# Substitutions in a minibinder against a DUF2690 domain-containing protein from Bacillales

Target sequence: MNKKTFFLSLFLLFTGSFTFNLEVFAEDHPYDGKTPSYNNCDGSVETKRSSYLKGPDNSNIGIVELRFSNMCKTAWARITMFKPIVWPWKANAFITRNTDGKRFSCESAGGNGEVLNGQTFCYTPMVYNLDPRTSYASGEYYLPNSDGVFQTRTDSY

Starting binder sequence: SPQNEDDPAFRALMLPLAKEQLQDLKQMYAKALAKEAAGDGEATKTVKLLKKMMKLSEDYIKFLEQ

The two are predicted to dock like this:
């Protein structure tokens, strides 16, 4: 048996190992969780979807927007209350990517915190949203220790 | 605690809003009481929560009026 045949077998094992290192397609993107101002992404923004938040008397008390950066192909949520929040009420917004379930709130790192007493709005960090990804925005106006008393969500974009 | 509580301009802004909110809580409370009286056992939790929130709202209004 030739020593050359042994070397060829060992070489094929090393090349076989390299050929099985498939790059895993990751849903994660460097823009995921970044504040909307990161890399000037909020410099060119459109609202792609919106939904009114209804209050106790079924009047419009705020709006939830799915904001989109054409520059960065990112999406985030913003909630705007039409009157300042009065303690003990709070408001929050959420961005959810449908393709992998990635979800951030205004309280996530990269957001500006939930809407508290005397404030009117908050925003979430971004998710990358280049096609075929889709996302939706949602929002809540609630009392402490309750599950979202008033809530809405947008259609996906 | 509410922020900017020492600022008279902030208190003047917030006081009418807090009074409006208390009226909304009272309406929600009355509706929850009616549901409880009609046999909706799930309304009991809502009645208890709203009673607590109305008390907090009343106390905040007293603070804003000082």
């Amino acid at each position: 048996m030739n020593k050359k045949t042994f070397f060829l077998s060992l070489f094929l094992l090393f090349t076989g190992s390299f050929t099985f290192n498939l790059e895993v397609f990751a849903e994660d993107h460097p823009y995921d969780g970044k504040t909307p101002s990161y890399n000037n992404c909020d410099g060119s923004v459109e609202t792609k979807r919106s939904s009114y938040l209804k209050g106790p008397d079924n009047s419009n008390i705020g709006i939830v927007e799915l904001r989109f950066s054409n520059m960065c192909k990112t999406a985030w949520a913003r909630i705007t209350m039409f009157k300042p929040i009065v303690w003990p009420w709070k408001a929050n917004a959420f961005i959810t990517r449908n393709t992998d379930g990635k979800r951030f709130s205004c309280e996530s790192a990269g957001g500006n915190g939930e809407v508290l007493n005397g404030q009117t709005f908050c925003y979430t960090p971004m998710v990358y949203n280049l096609d075929p990804r889709t996302s939706y925005a949602s929002g809540e106006y609630y009392l402490p220790n309750s599950d979202g008393v008033f809530q809405t969500r947008t259609d996906s974009y | 605690s509410p922020q900017n509580e020492d600022d008279p301009a902030f208190r003047a802004l917030m006081l009418p809003l807090a009074k409006e909110q208390l009226q909304d809580l009272k309406q929600m409370y009355a509706k929850a009481l009616a549901k409880e009286a009609a046999g909706d056992g799930e309304a009991t939790k809502t009645v208890k929560l709203l009673k607590k929130m109305m008390k907090l709202s009343e106390d905040y209004i007293k603070f804003l009026e000082q």

All structures and outcomes described here were predicted by computation, and none was measured in an assay.

1. The first step changed the binder's Pro2 to Phe and Leu25 to Pro. Pro2, in the opening loop, lay against the target's Trp87, while Leu25, in the first helix, had no steady partner. Predicted affinity fell, and the starting design was kept. Phe2 still met Trp87 and Pro25 gained no contact. Proline cannot donate a backbone hydrogen bond, so it may have disturbed the helix, although the two substitutions were not tested separately.

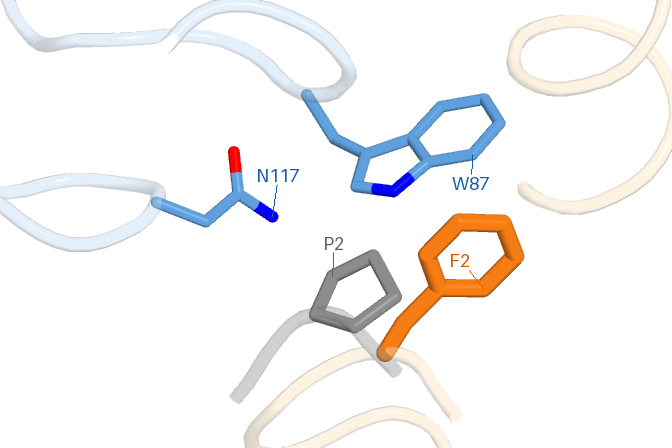
Pro2 to Phe beside the target's Trp87 and Asn117, with the old side chain gray, the new one orange and target residues blue. The close-ups each come from a single predicted structure, whose polar contacts are dashed; the text follows the consensus of the predictions, so the two can differ.

2. Next, the binder's Asp6 was changed to Ser and Leu25 to Tyr. Neither old residue made a lasting contact with the target. Predicted affinity rose, making this the best design so far, and both substitutions were carried forward. Ser6 stayed clear of the target, but Tyr25 formed a hydrogen bond with its Trp89. Tyrosine's reach and hydroxyl group offer the likelier explanation, though an indirect effect of Ser6 remains possible.

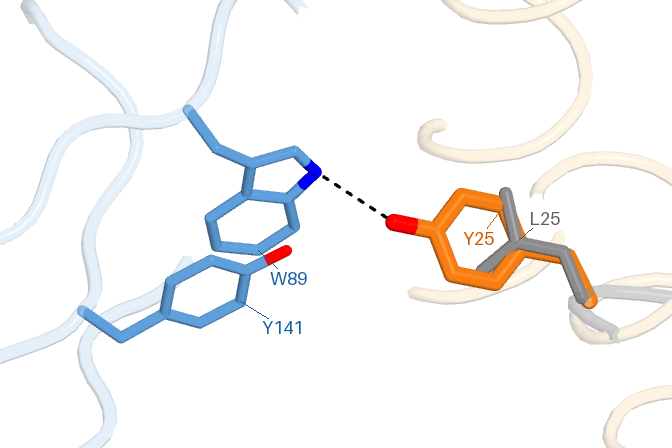
Leu25 to Tyr near the target's Trp89 and Tyr141, with the old binder laid onto the new pose.

3. This step changed Leu17 to Phe in the binder's first helix and Leu56 to Ala in its second. The leucines had rested against the target's Pro84 and Pro88, respectively. The pair lowered predicted affinity and was dropped. Both contacts survived, and the binder's Phe10 also reached the target's Gly118. Alanine may have covered the nonpolar ring of Pro88 too poorly, or phenylalanine may have fitted less well at Pro84.

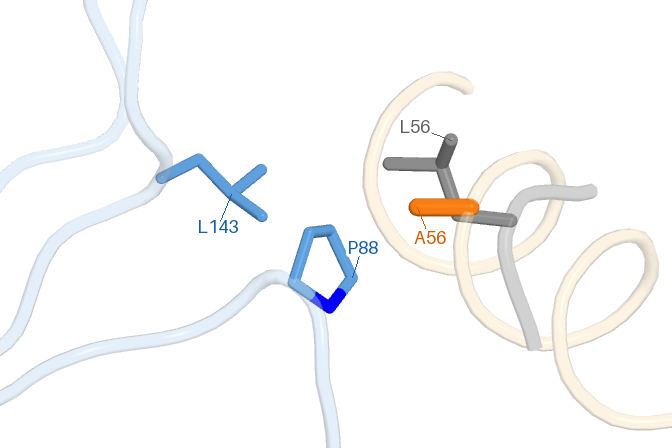
Leu56 to Ala beside the target's Pro88 and Leu143.

4. Two substitutions were made in the binder's second helix, Leu49 to Tyr and Leu56 to Phe. Leu49 had touched the target's Phe150, and Leu56 its Pro88. Predicted affinity fell sharply, so neither was kept. Tyr49 added a contact with the target's Trp89 and Phe56 one with its Leu143, with the old partners retained. Touching more of the target therefore did not mean a better fit, perhaps because two large rings crowded the same region.

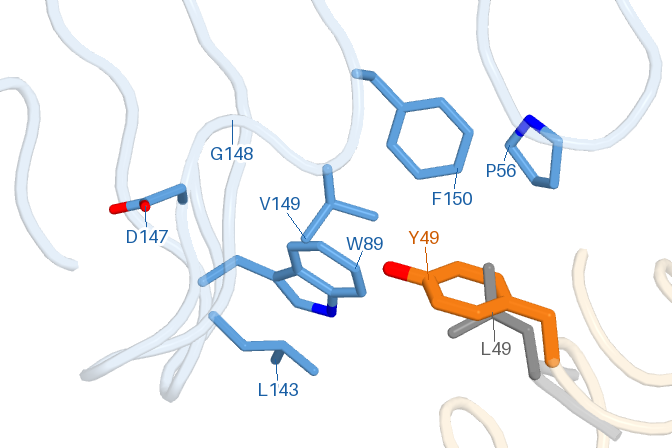
Leu49 to Tyr among target residues including Trp89, Leu143 and Phe150.

5. The binder next took Leu50 to Tyr, Lys52 to Leu and Leu56 to Ile. On the target, Leu50 had met Pro56, Lys52 had formed a salt bridge with Asp147, and Leu56 had met Pro88. With predicted affinity falling, all three were discarded. Tyr50 kept its partner and Ile56 added the target's Trp87, but Leu52 made no steady contact, and the binder's Leu49 lost the target's Phe150. Removing the positive charge opposite Asp147 was one plausible cost.

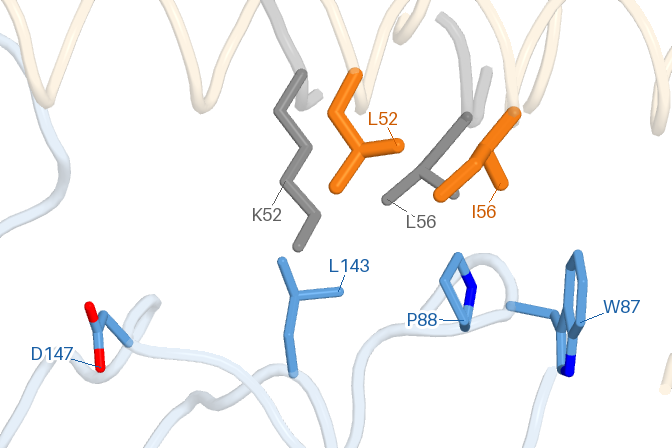
Leu56 to Ile and Lys52 to Leu, with the target's Trp87, Pro88, Leu143 and Asp147.

6. In this step the binder's Glu20 went to Gly and Leu49 to Tyr. Glu20 had made a salt bridge with the target's Lys83, and Leu49 had lain against its Phe150. Predicted affinity fell, and the pair was set aside. Gly20 lost the bridge, Tyr49 traded Phe150 for the target's Leu143, and the binder's Leu56 left the target's Pro88. Glycine tends to destabilize helices, but tyrosine at 49, shared with step 4, was also a suspect.

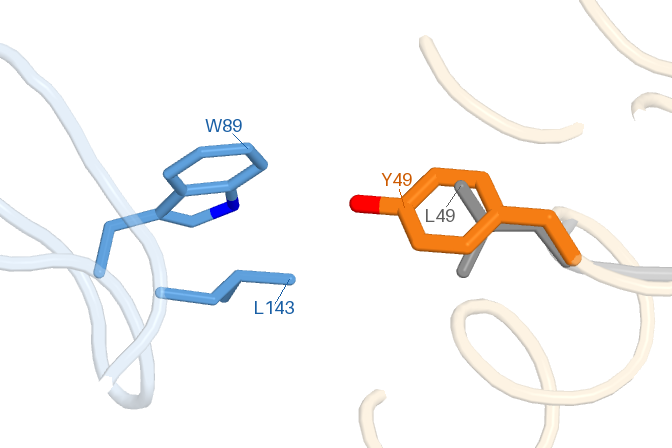
Leu49 to Tyr near the target's Trp89 and Leu143, with the old binder laid onto the new pose.

7. The binder's Leu50 was changed to Phe and Lys52 to Tyr, replacing the residues that met the target's Pro56 and Asp147, respectively. The result was a fall in predicted affinity, and neither was retained. Phe50 stayed against Pro56, while Tyr52 found no partner. The binder also lost the salt bridge from its Asp24 to the target's Lys83 and the contact from its Leu49 to the target's Phe150. As in step 5, a ring at 50 came with lost charge at 52, and either could have been responsible.

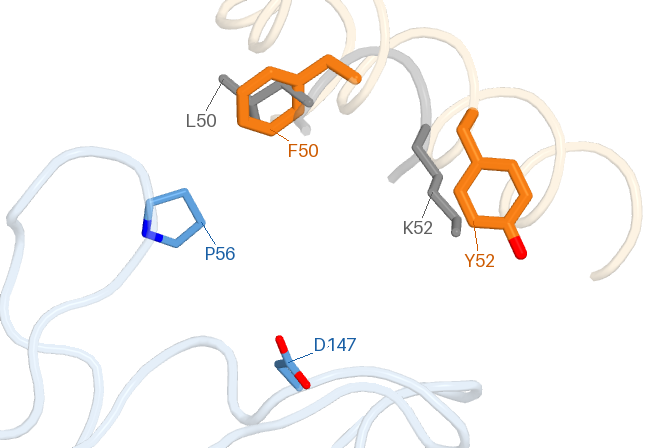
Lys52 to Tyr and Leu50 to Phe, with the target's Pro56 and Asp147.

8. This step changed the binder's Glu20 to Arg and Leu49 to Phe, whose partners had been the target's Lys83 and Phe150. Predicted affinity held about level, and the best design so far stayed in place. Arg20 put a positive charge near the equally positive Lys83. Phe49 moved to the target's Trp89 and Leu143, and the binder's Leu56 shifted from the target's Pro88 to Trp87. Either the Glu20 salt bridge mattered little or the new nonpolar contacts offset its loss.

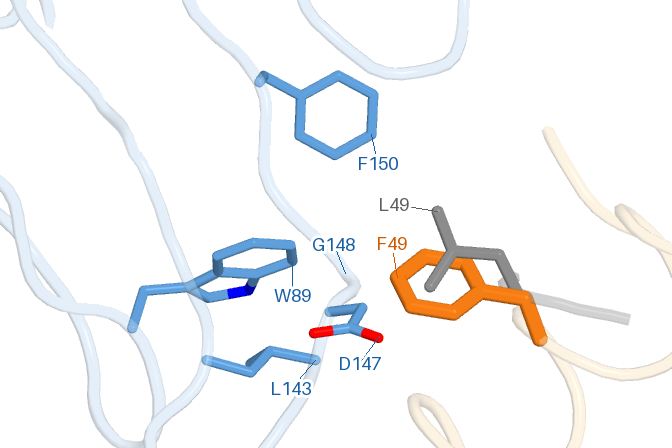
Leu49 to Phe among target residues including Trp89, Leu143 and Phe150.

9. The binder's first helix received Phe10 to Trp, Leu17 to Gln and Glu20 to Arg. The old residues had touched the target's Asn117, Pro84 and Lys83, in that order. Together the substitutions lowered predicted affinity and were dropped. Trp10 extended to the target's Gly118, Gln17 remained against Pro84, and Arg20 only grazed Lys83. Since step 8 had tolerated Arg20, the likelier costs were the bulkier ring at 10 or a polar amide against nonpolar Pro84.

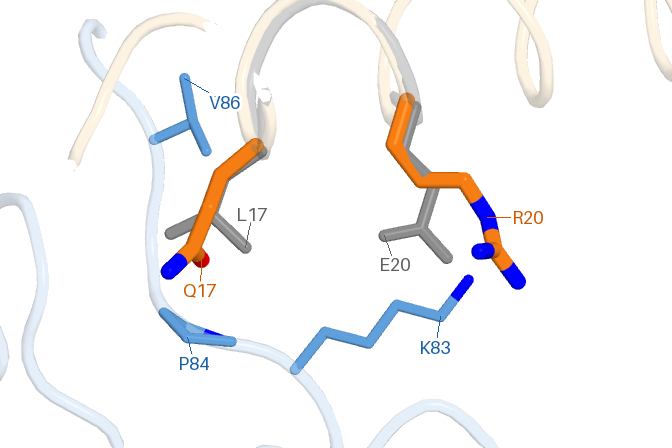
Leu17 to Gln and Glu20 to Arg beside the target's Lys83, Pro84 and Val86.

10. In the binder's second helix, Leu50 went to Ile and Met53 to Gln. Both had contacted the target's Pro56, and Met53 also its Trp89. A steep fall in predicted affinity ruled the pair out. Ile50 no longer held any contact, and Gln53 lay against Trp89 and hydrogen-bonded to it, but neither reached Pro56. One new hydrogen bond probably could not repay the loss of nonpolar cover over that proline.

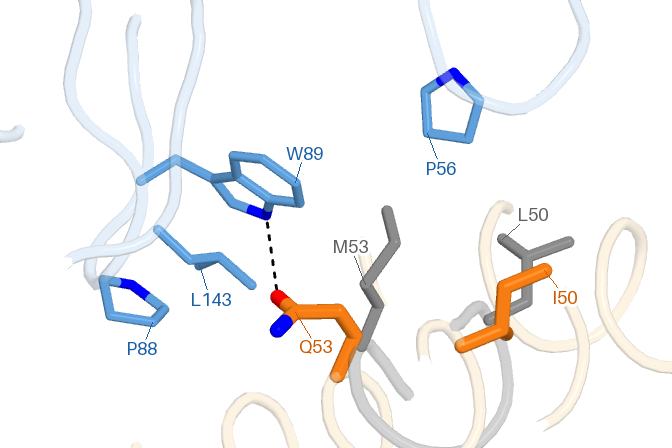
Met53 to Gln and Leu50 to Ile, with the target's Pro56, Pro88, Trp89 and Leu143.

11. The binder's Met14 was changed to Gln and Met53 to Leu. Met14 had nestled against the target's Val86, Asn117 and Gly118, and Met53 against its Pro56 and Trp89. Predicted affinity fell, and both methionines were restored. Gln14 merely brushed the surrounding target residues, and Leu53 kept only Trp89. The binder's Gln3 and Leu49 picked up the target's Asn117 and Pro56, respectively, but its Leu56 left Pro88 and its Tyr60 lost a hydrogen bond to Asn117. Methionine's flexible, nonpolar chain may fill these sites better than polar glutamine or shorter, branched leucine.

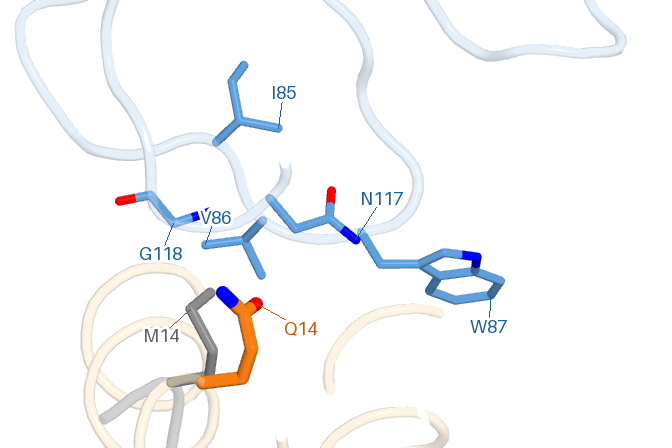
Met14 to Gln beside the target's Ile85, Val86, Trp87, Asn117 and Gly118.

12. This step changed the binder's Glu5 to Tyr and Lys19 to Arg. Glu5, in the opening loop, had hydrogen-bonded to the target's Asn117, while Lys19 had no steady partner. Predicted affinity scarcely moved, and neither was adopted. Tyr5 lay against the target's Trp87 and hydrogen-bonded to it, and Arg19 remained free. The loop seemed to have exchanged one interaction for another of similar worth.

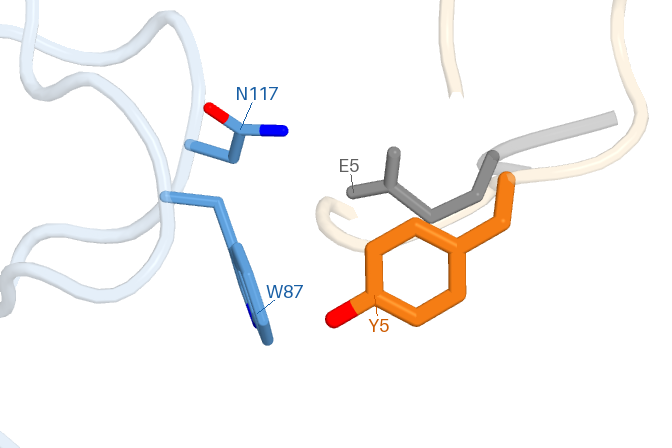
Glu5 to Tyr near the target's Trp87 and Asn117.

13. Next came Glu20 to Ile and Leu56 to Phe, at the binder positions facing the target's Lys83 and Pro88. Predicted affinity was essentially unchanged, so the best design so far stood. Ile20 made no contact, while Phe56 spread over the target's Trp87, Pro88 and Leu143. This again suggested that the Glu20 bridge was dispensable. It also suggested that the large loss in step 4 owed more to Tyr49, or to the combination, than to Phe56 alone.

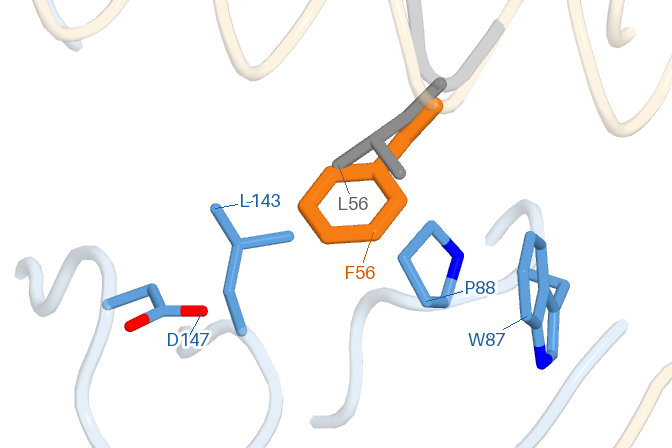
Leu56 to Phe among the target's Trp87, Pro88, Leu143 and Asp147.

14. In the binder's first helix, Pro16 was changed to Arg and Met28 to Ile. Pro16 had no steady partner, and Met28 had rested against the target's Asp57. Predicted affinity rose, and this became the best design so far. Arg16 made no contact, Ile28 stayed against Asp57, and the binder's Glu20 lost its salt bridge to the target's Lys83. These contacts do not explain the gain. Removing a proline may have steadied the helix, but that substitution was not isolated.

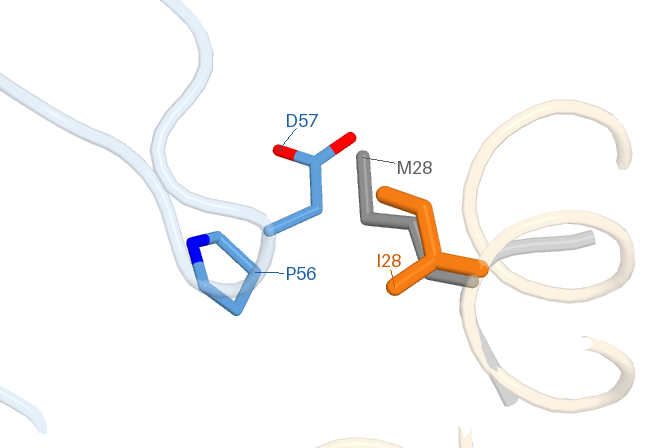
Met28 to Ile beside the target's Pro56 and Asp57.

15. The binder then took Leu13 to Lys, Ile28 to Lys and Leu56 to Ile. Leu13 had no lasting contact, Ile28 met the target's Asp57, and Leu56 now touched its Pro88 and Leu143. The three raised predicted affinity and were carried forward. Lys13 skimmed the target's Gly118, Ile56 kept both partners, and Lys28 lay along Asp57 and hydrogen-bonded to the target's Ser59. The binder's Thr46 gained contact with Asp57 and a hydrogen bond to the target's Pro56 backbone, which its Leu49 complemented by touching that proline, while its Tyr25 lost the bond to Trp89. Lysine plausibly suited this polar, acidic patch, though the credit cannot be divided.

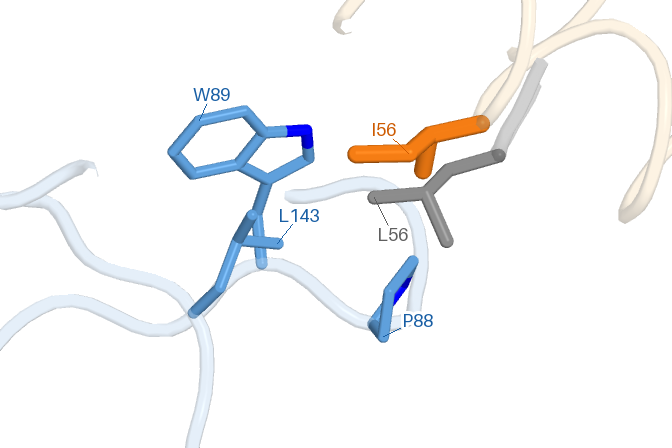
Leu56 to Ile beside the target's Pro88, Trp89 and Leu143.

16. This step changed the binder's Lys13 to Leu and Met53 to Leu. Lys13 had lightly touched the target's Gly118, and Met53 had spanned its Pro56, Trp89 and Phe150. Predicted affinity fell, and both were reversed. Leu13 made no contact and Leu53 kept only Trp89. The binder's Tyr25 regained its bond to Trp89, its Lys28 traded the target's Ser59 for a salt bridge with Asp57, and its Ile56 lost the target's Leu143. As in steps 10 and 11, position 53 had lost Pro56, pointing to methionine's shape and reach.

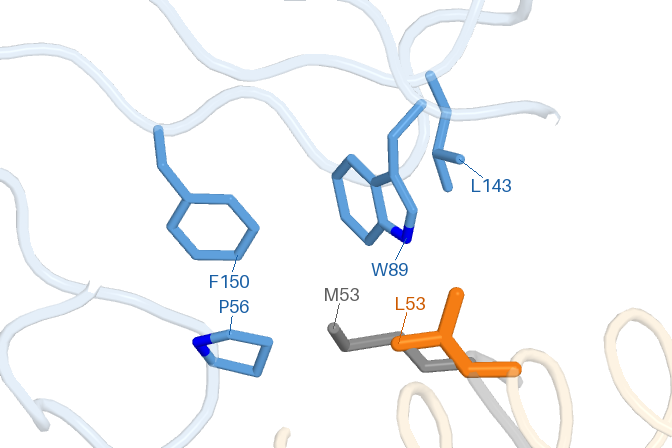
Met53 to Leu among the target's Pro56, Trp89, Leu143 and Phe150.

17. The binder's Ser1 went to Asn and Glu42 to Gly. Ser1 had just brushed the target's Trp87, and Glu42, in the second helix, had no steady partner. Predicted affinity stayed about the same, and neither was kept. Asn1 touched Trp87 just as lightly and Gly42 touched nothing, consistent with both positions being peripheral.

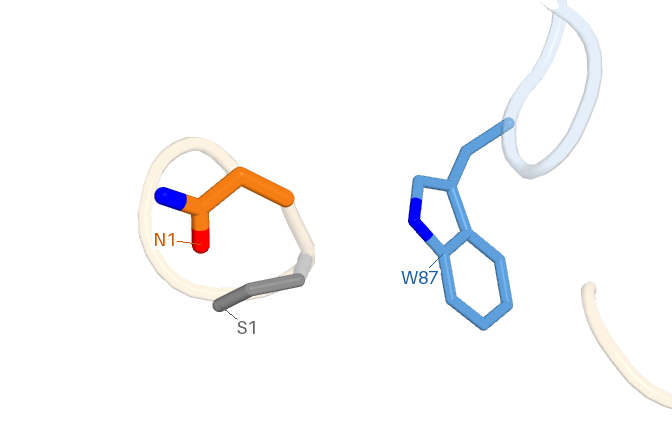
Ser1 to Asn near the target's Trp87.

The best design overall came from step 15, with a confidently modelled interface and a predicted affinity far above the start. It carried Asp6 to Ser, Leu13 to Lys, Pro16 to Arg, Leu25 to Tyr, Met28 to Lys and Leu56 to Ile.

Final binder sequence: SPQNESDPAFRAKMLRLAKEQLQDYKQKYAKALAKEAAGDGEATKTVKLLKKMMKISEDYIKFLEQ

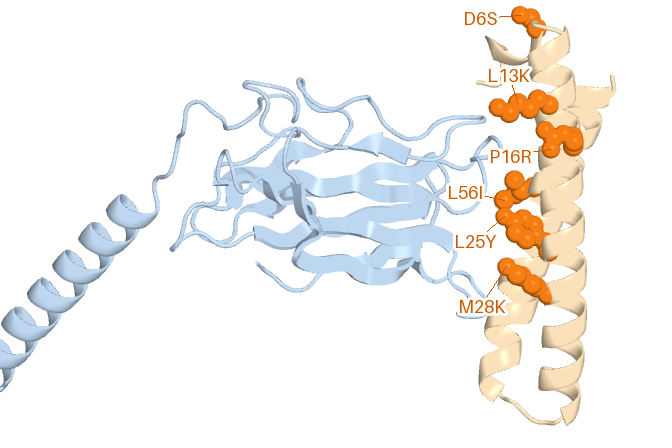
The final complex, with the target pale blue, the binder pale orange and side chains that differ from the start as orange spheres.

The predictions favored nonpolar side chains over the target's exposed loops. In the binder's second helix, Met53 spanned the target's Pro56, Trp89 and Phe150, Leu49 and Leu50 covered Pro56, and Ile56 met Pro88 and Leu143. In the first helix, Leu17 covered the target's Pro84, and Met14 lay against Val86, Asn117 and Gly118. The binder's Pro2, Phe10 and Gln21 touched the target's Trp87, Asn117 and Val86, respectively, while its Tyr60 rested on Val86 and Trp87.

Polar partners were favored around these contacts. The binder's Lys28 and Thr46 engaged the target's Pro56, Asp57 and Ser59 region, Asp24 paired with the target's Lys83, Tyr25 hydrogen-bonded to its Tyr141, and Glu5 and Tyr60 to its Asn117.

Because substitutions always came in groups, the cautions are inferences. The predictions favored keeping Met14, Leu17, Leu50, Lys52 and Met53 in the binder, and avoiding tyrosine at 49, alanine at 56 and proline within the first helix. Extra bulk did not reliably help, and nonpolar cover of the target's Pro56 appeared to matter more than a salt bridge from the binder's position 20.